The target is a DUF4136 domain-containing protein from a Verrucomicrobiota bacterium.

Target sequence: MRKLSPLLLGAIAAFLATMTLKAQTLKFADETFSLSGKDADAQKIENDFLLSGETENNWSQKLVLSRFPNATDVNTFANNLCLTVNTQRPGTGASVSKFGADCYVAYSTASALGGELSMVHRILIDPRGGVRMYVFVQRPSASKSGNNQATISRDDSIRALARLSPLAQLAHD

Starting nanobody, numbered sequentially: EVQLVESGGGLVQAGESLRLSCAASGSIGIILYMGWYRQPPGKQREGVAAINIAVATNYAESVKGRFAISKANAKNTVYLQMNSLRPEDTAVYYCKVLDDYRWYWGQGTQVTVSS

A model of the two together, with the target as the first chain:
């Protein structure tokens, strides 16, 4: 339920100021993810996001937003990902699914915690040049669960990734 | 869990070469990034060279033309060939790997270049 009154405008401004004092956050799949890590070099800029209350040592879902400023082609990038995956782990069967100008790659690996580690990738043109890759990673967790801690289906993961802006936040954006 | 072991560091004279190796072992999933970072004495850690899934190599400007990164996928090993070494290349060199979207660091190997 939303209300937008003069008093709420003040609260919205205070909320925005609070967000600039906190780690950056992102809405994804009806959950709030918080910035947990950054990495950058000349070839790649990457932000890692975790669910509120989770840590790098104990997480169930991770959202990874990456830019590759020097990559020039979404299809080539997606095919290289599949080649890398299938060469390192024969039998994975990673393949490219195309939706419009975007490529999607999904695969699973054995988790060290037991069960499967699931990865779904969206590979898209960066409006500012290069290629972006948005990855949703899921694994079994022994920690307490929160809202929507249950594993999200591959199709729902694709739909959620498709809703992310082509300009979704990165460490240097 | 992935363990990274760097080797090949040491003391050399300016103008000489070294080759660093970083071998990944343990419960390896899919490695999508392998790279080298260095921390000079009294300075912040900085990127040196990397390989990613775009098959593009990346070098810090200060090492271009002198250093070459390569990897042996079957061995889960990345190499850094360091030629024409200079005293300013003196640092602890660290391997960094992205495996199944978890970052791992090696313990580091010392490279010392005397004039």
């Amino acid at each position: 339920m939303r209300k937008l009154s003069p008093l709420l405008l003040g609260a919205i401004a205070a909320f925005l100021a609070t967000m600039t004092l906190k780690a950056q956050t992102l809405k994804f799949a009806d959950e709030t993810f918080s910035l947990s890590g950054k990495d950058a070099d000349a070839q790649k800029i990457e932000n890692d996001f975790l669910l509120s209350g989770e840590t790098e040592n104990n997480w169930s879902q991770k959202l990874v937003l990456s830019r590759f400023p020097n990559a020039t082609d979404v299809n080539t990038f997606a095919n290289n990902l599949c080649l890398t995956v299938n060469t390192q782990r024969p039998g994975t069967g990673a393949s490219v699914s195309k939706f419009g100008a975007d490529c999607y790659v999904a695969y699973s690996t054995a988790s060290a915690l037991g069960g499967e580690l699931s990865m779904v990738h969206r590979i898209l043109i960066d409006p500012r040049g290069g290629v972006r890759m948005y990855v949703f990673v899921q694994r079994p967790s022994a920690s307490k669960s929160g809202n929507n801690q249950a594993t999200i289906s591959r199709d729902d993961s694709i739909r959620a990734l498709a809703r992310l802006s082509p300009l979704a936040q990165l460490a240097h954006d | 869990e992935v363990q990274l072991v760097e080797s090949g560091g040491g003391l050399v004279q300016a103008g000489e070469s070294l080759r660093l190796s970083c071998a990944a072992s343990g419960s390896i999933g899919i490695i999508l990034y392998m790279g080298w970072y260095r921390q000079p004495p009294g300075k912040q850690r900085e990127g040196v060279a990397a390989i990613n899934i775009a098959v593009a190599t990346n070098y810090a400007e200060s090492v271009k033309g002198r250093f070459a990164i390569s990897k042996a996928n079957a061995k889960n090993t990345v190499y850094l060939q360091m030629n024409s070494l200079r005293p300013e290349d003196t640092a602890v060199y660290y391997c960094k790997v992205l495996d199944d979207y978890r970052w791992y660091w090696g313990q580091g190997t010392q490279v010392t270049v005397s004039s």

All structures and outcomes here are computed predictions, with nothing measured in a lab.

Trial 1 is I53F+D100V. The binder's I53, in CDR2, rests against target F77, L81, T84 and M133, and D100, in CDR3, against target L117. With both substitutions, the modelled complex seems more loosely bound. The pose shifts: V100 reaches target M119 and H121, but F53 keeps only T84. Lost packing on the target's helix may be responsible, though neither substitution can be blamed alone.

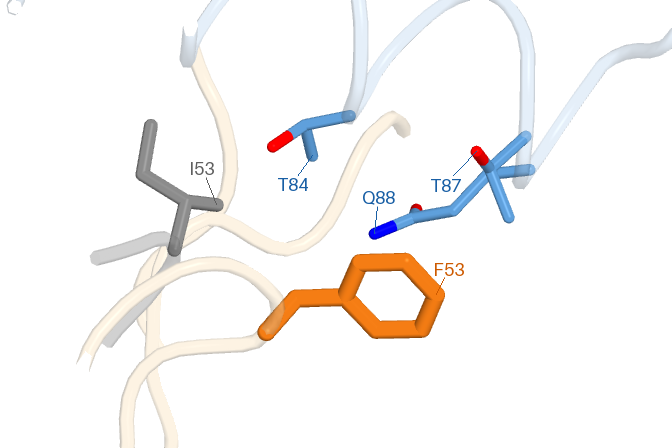
I53F near target T84, T87 and Q88, with the old binder overlaid on the new pose (old side chain gray, new orange, target blue). Here and below, any dashes link polar atoms that lie close in one sampled model; the text goes by what most predictions agree on, which may be fewer bonds.

Trial 2 is G29T+Y33S+A54S+Y101G. G29 grazes the target, Y33 hydrogen-bonds to target D41, A54 touches target F77, and Y101 covers target M119, H121, V135 and V137. The predicted outcome is a large loss of binding. T29 and S54 add hydrogen bonds in a shifted pose, but S33 loses its predecessor's and G101 keeps only a backbone bond to target K62. Stripping two large side chains probably outweighs the gains.

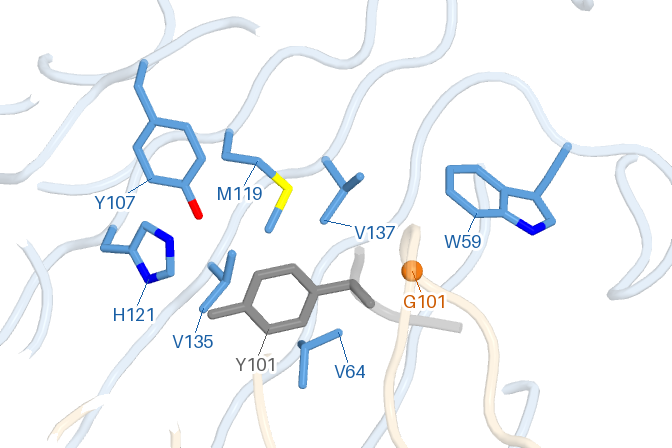
Y101G near target M119, H121, V135 and V137.

Trial 3, I53F+A54L, again modifies the starting design, enlarging two residues that touch target F77. This variant is predicted to be the stronger binder and becomes the best design so far. F53 lies along target F77, N80, L81 and T84, with L54 against F77 and N80. Together they likely bury more of this partly hydrophobic helix face.

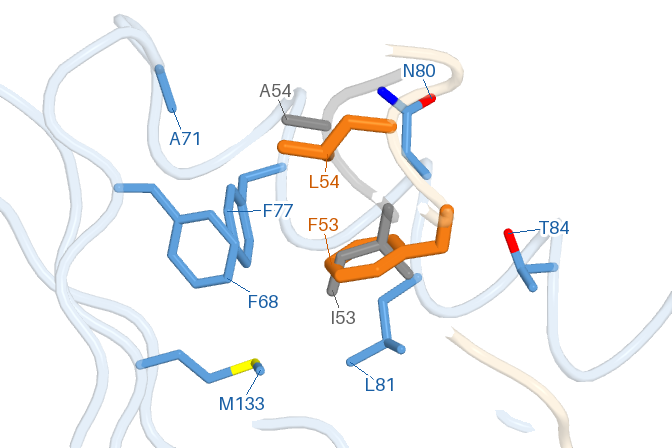
I53F+A54L near target F77, N80, L81 and T84.

Trial 4 is I28L+Y33I+N58T. Here I28 has no stable contact, Y33 only brushes target D41, and N58 lies against target A42 and Q43. In the model, the substitutions leave the nanobody better at binding, and they are carried forward. I33 fits against target Q43, K44 and F68, T58 hydrogen-bonds to Q43, and L28 skims target R89. Binder Y37 and A50 also gain hydrogen bonds to target D41 and Q43, respectively, suggesting a closer fit around that loop.

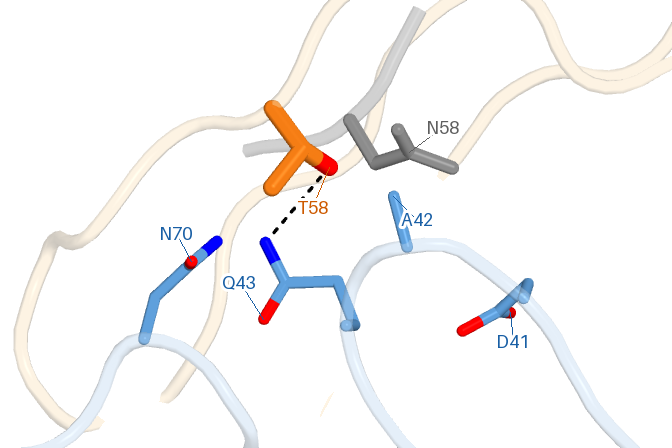
N58T near target D41, A42, Q43 and N70.

Trial 5 is I51W+L98P+Y101L. I51 grazes target Q43, L98 leans on target K44, and Y101 covers target M119, H121, M133 and V135. The computed change in binding is a large decrease. There is no reliable pose to interpret, although proline could distort CDR3 and tryptophan could crowd CDR2.

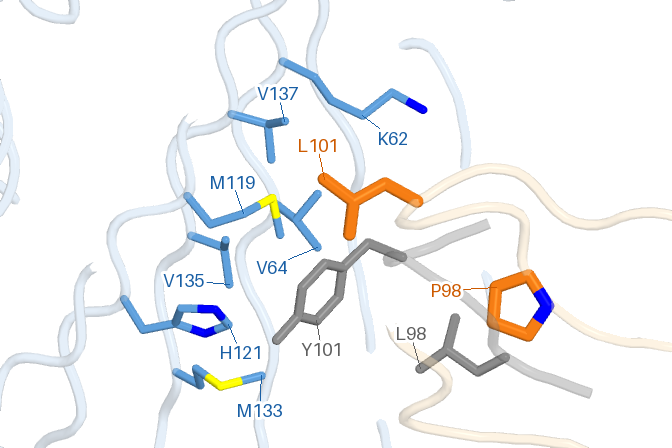
L98P+Y101L with target K62, M119, H121 and V135.

Trial 6 alters the binder by L54G+D100N+Y101A+W103Y. L54 sits on the target helix, D100 and Y101 meet the sheet around target M119, and W103 hydrogen-bonds to target E46. The predicted grip is greatly loosened. The binder cannot be placed with confidence, plausibly because shrinking positions 54 and 101 removes packing from two patches at once.

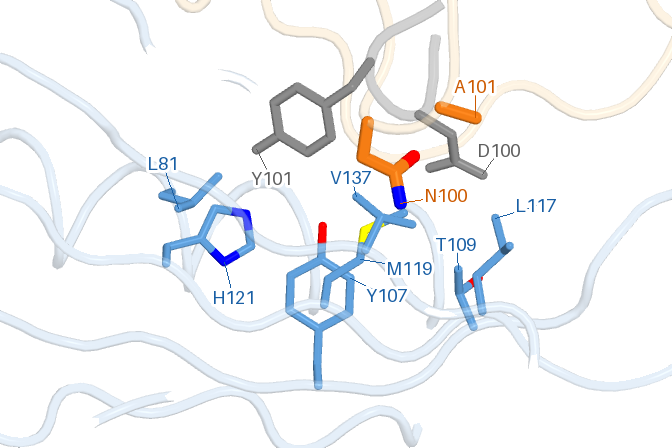
D100N+Y101A overlaid on the earlier pose, near target L117, M119 and H121.

Trial 7 is N52M+L54R+D100R+Y101W. N52 hydrogen-bonds to target Q43, while the other three hold the helix and sheet as before. With these substitutions, the modelled complex seems far more loosely bound. The binder docks differently, with R54 forming salt bridges to target D39, E46 and D48 and W101 moving onto the helix. The new charge pairs apparently cannot replace the original fit.

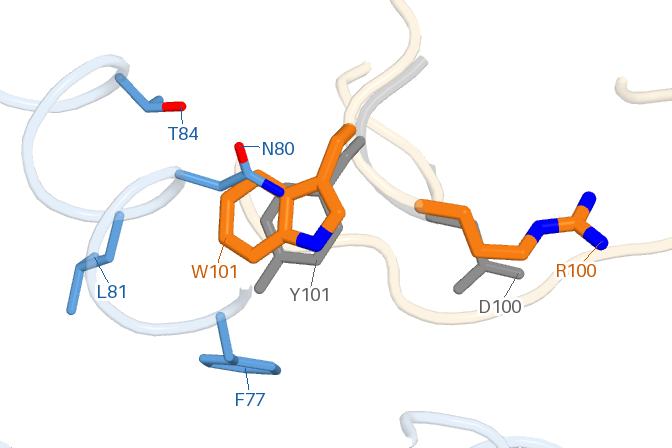
D100R+Y101W with target F77, N80, L81 and T84, the old binder overlaid on the new pose.

Trial 8 is S27E+I30N+L32P, all in CDR1. S27 touches target A112, I30 nestles among target V85, Q88, R89 and Y107, and L32 meets target L81. The outcome is a large predicted loss of binding, with no dependable pose. Asparagine may suit the greasy contacts of position 30 poorly, and proline may bend the loop.

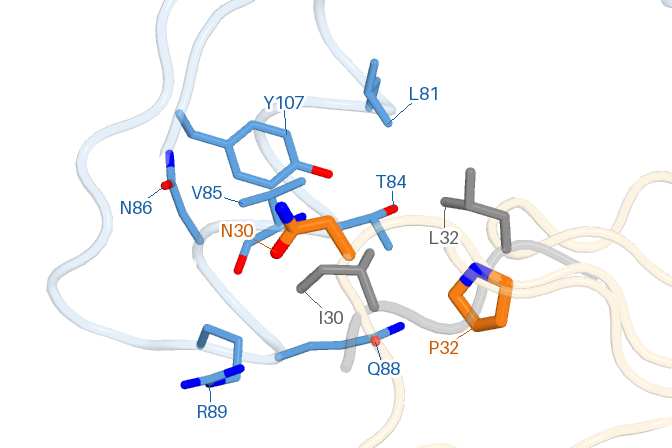
I30N+L32P overlaid on the earlier pose, near target L81, V85, Q88 and R89.

Trial 9 builds G29L+I31L+N52T+Y101W from the best design so far. G29 brushes target Q88 and R89, I31's backbone bonds to Q88, N52 bonds to target Q43, and Y101 lies on the sheet. The variant is expected to be a much weaker binder. No trustworthy pose emerges, so contacts cannot explain why. Both Y101W variants fare badly, but each carries other substitutions.

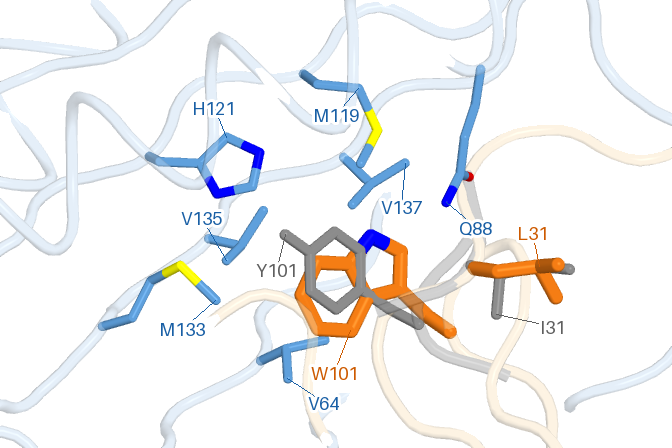
I31L+Y101W with target Q88, M119, H121 and V135.

Trial 10 is S27Y+N52Q+A56H+T57M. S27 touches target A112, while N52 and the A56 backbone hydrogen-bond to target Q43, which T57 grazes. In the model, this leaves the nanobody worse at binding. Y27 adds target S111, but Q52 moves to target F68, and H56 and M57 make no lasting contact. Binder I33 and A50 also lose interactions with Q43, so the unravelling of that network is the likely cost.

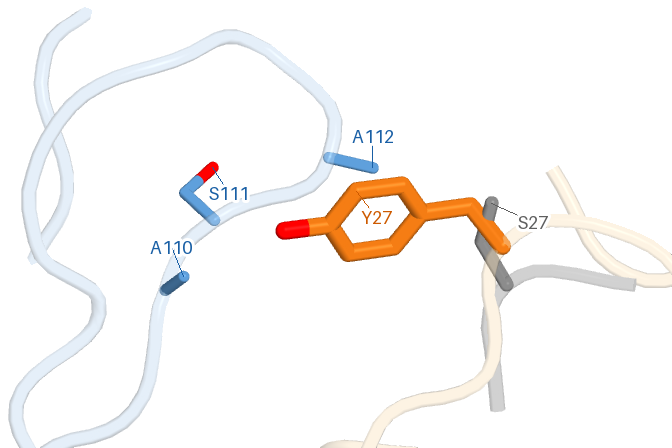
S27Y near target A110, S111 and A112.

Trial 11 is A56T+L98T+D99E+D100V. A56's backbone bonds to target Q43, L98 touches target K44, D99 has no stable partner, and D100 lies against target L117 and M119. The computed change in binding is an increase, making this the best design so far. T56 keeps the backbone bond, T98 and E99 make little or no contact, and V100 settles against target M119, H121 and V135. Binder K96 gains a salt bridge to target D41.

Replacing a carboxylate on a largely nonpolar patch plausibly helps. D100V is not isolated, however, and it also appears in the losing pair of trial 1.

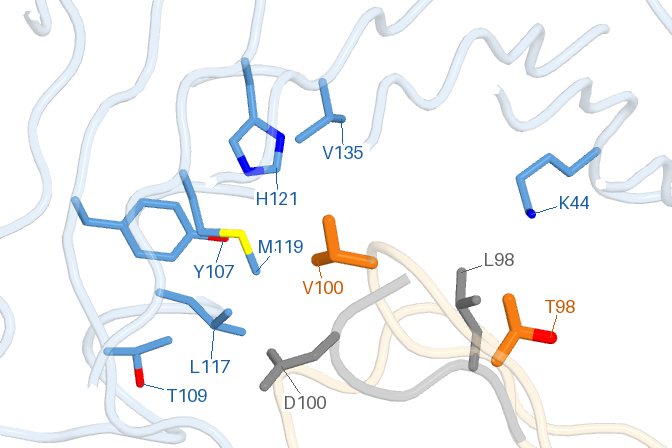
L98T+D100V near target K44, M119, H121 and V135.

Trial 12 alters the binder by T56S+Y101I+W103Y. T56 bonds to target Q43, Y101 spans target W59, K62, L117, M119 and V137, and W103 rests on target K38 and D39. The predicted grip stays about as it was, and the substitutions are not kept. S56 and I101 preserve the backbone bonds to Q43 and K62, I101 still touches W59, and Y103 still touches D39. In this background, position 101 apparently need not be aromatic.

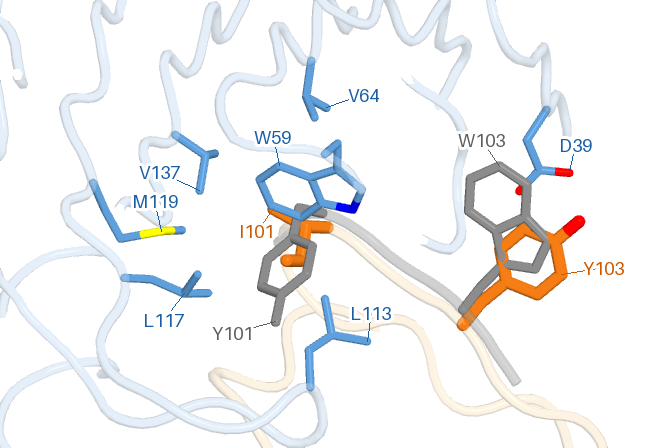
Y101I+W103Y near target D39, W59, L117 and M119.

Trial 13 is I31L+F53Y+W103S. I31's backbone bonds to target Q88, F53 contacts target F68, F77, N80, L81 and T84, and W103 covers target K38 and D39. With these substitutions, the modelled complex seems much more loosely bound. L31 keeps its bond, but Y53 retains only N80 and T84, and S103 hardly reaches D39. A hard-to-bury hydroxyl at 53 and the missing ring at 103 could both contribute.

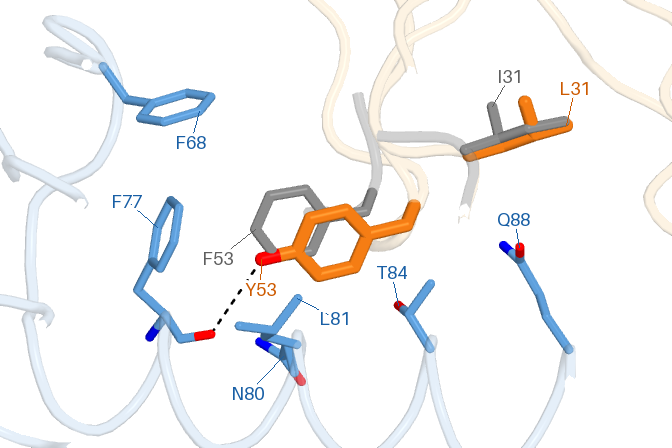
I31L+F53Y near target F68, F77, L81 and Q88.

Trial 14 is N52D+F53S, replacing a hydrogen-bond partner of target Q43 and the ring on the target helix. The predicted outcome is a loss of binding. D52 has no steady partner, S53 holds only target T84, and the binder's A50 and T56 backbones release Q43. Serine's new hydrogen bond to T84 seems a poor trade for those contacts.

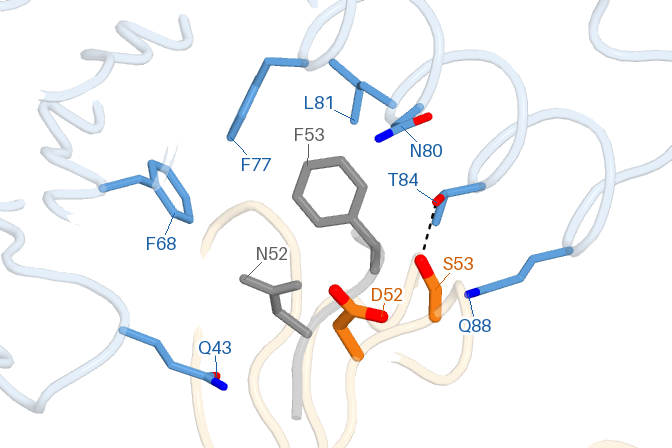
N52D+F53S near target Q43, F77, L81 and T84.

Trial 15 builds L28M+I33R+I51L from the best design so far. L28's backbone bonds to target R89, I33 lies against target Q43 and K44, and I51 grazes Q43. The variant is predicted to be the weaker binder. M28 keeps its bond, L51 makes no stable contact, and R33 gains a salt bridge to target D41 but sits close to the positive K44. That repulsion, along with contacts lost by binder A50 and F53, may outweigh the bridge.

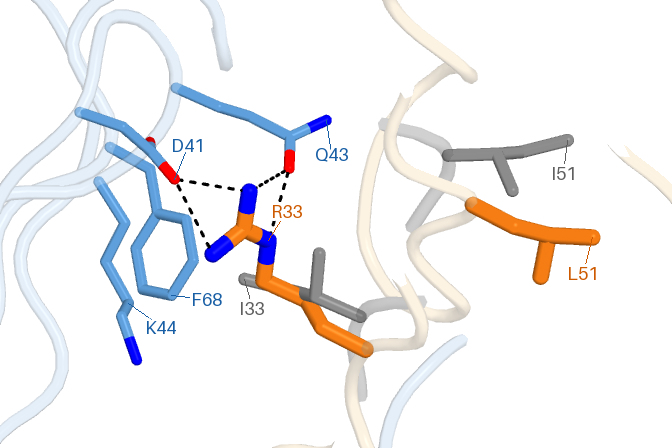
I33R+I51L near target D41, Q43, K44 and F68.

Trial 16 is I31E+N52H+T58H. I31 bonds through its backbone to target Q88, and N52 and T58 both hydrogen-bond to target Q43. In the model, this leaves the nanobody far worse at binding. E31 keeps its bond and both histidines touch Q43, yet binder positions 50, 52 and 56 no longer hydrogen-bond to it. The rings may be too bulky for this cluster.

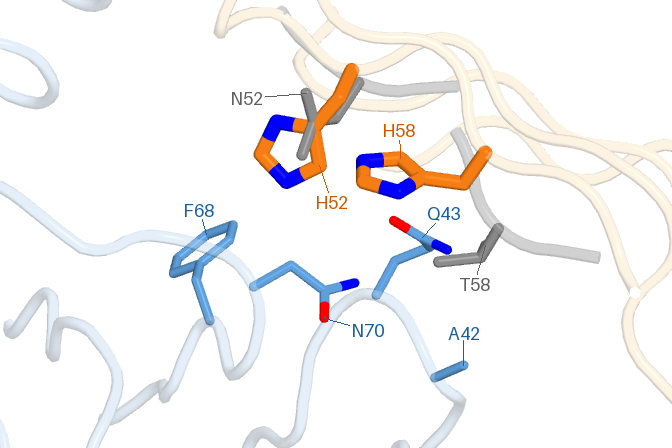
N52H+T58H near target A42, Q43, F68 and N70.

Trial 17 is I31T+V100W. I31 again contributes its backbone bond to target Q88, and V100 touches target M119, H121 and V135. The computed change in binding is a decrease. T31 adds a hydrogen bond to Q88, and W100 reaches target L81, M133 and Y107, so the local contacts do not explain it. The cost may lie elsewhere, since binder K96 loses its bridge to target D41 and Y101 its packing against target K62.

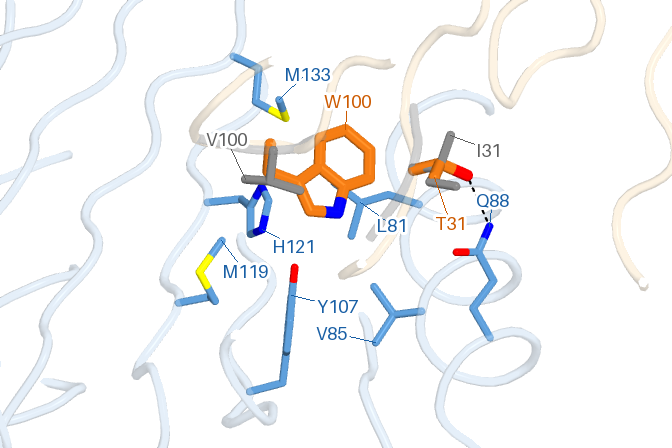
I31T+V100W near target L81, Q88, Y107 and M133.

Trial 18 alters the binder by L32I+V100T. L32 only skims target L81 and M133, and V100 sits on the sheet as before. The predicted grip is essentially unchanged, and the pair is not kept. I32 remains peripheral, while T100 packs only against target H121. Threonine's valine-like shape may be why it is tolerated.

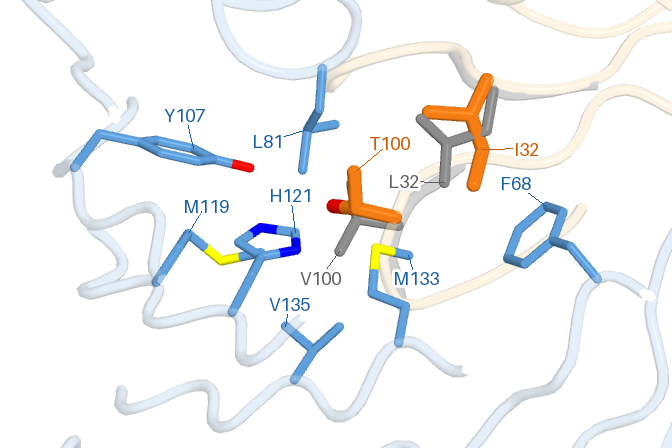
L32I+V100T near target L81, M119, H121 and M133.

The best design overall comes from trial 11. It carries I28L+Y33I+I53F+A54L+A56T+N58T+L98T+D99E+D100V and is predicted to bind far better than the start, with a confidently modelled interface.

Final sequence: EVQLVESGGGLVQAGESLRLSCAASGSLGIILIMGWYRQPPGKQREGVAAINFLVTTTYAESVKGRFAISKANAKNTVYLQMNSLRPEDTAVYYCKVTEVYRWYWGQGTQVTVSS

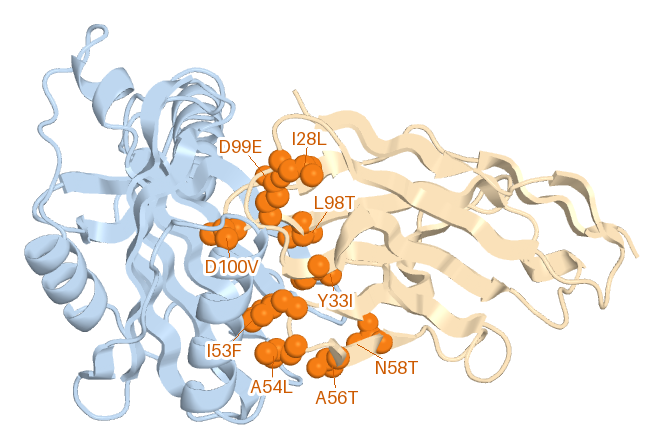
The final complex, with the target pale blue, the binder pale orange and the substituted side chains as orange spheres.

For this target, the predictions favor hydrophobic packing on two patches. On the helix running from target F77 to Q88, that means binder F53 and L54, with I30 at the far end. On the sheet around target M119 and H121, it means a compact, uncharged residue at binder position 100, valine or threonine, beside tyrosine at 101, where isoleucine is also tolerated in one combination.

They also favor a close polar fit around target Q43, supplied by binder N52, T58 and the backbone at 50 and 56, with I33 alongside. The target's acidic D39 and D41 are met by binder K96, Y37 and an aromatic residue at 103.

Since every trial combines substitutions, the things to avoid are inferences: bulkier residues around target Q43, polar replacements at binder positions 30 and 53, arginine at 33, tryptophan at 100 or 101, tiny residues at 101 or 103, and proline at 32 or 98. In these predictions, a new hydrogen bond or salt bridge seldom makes up for disturbing the helix packing or the Q43 network.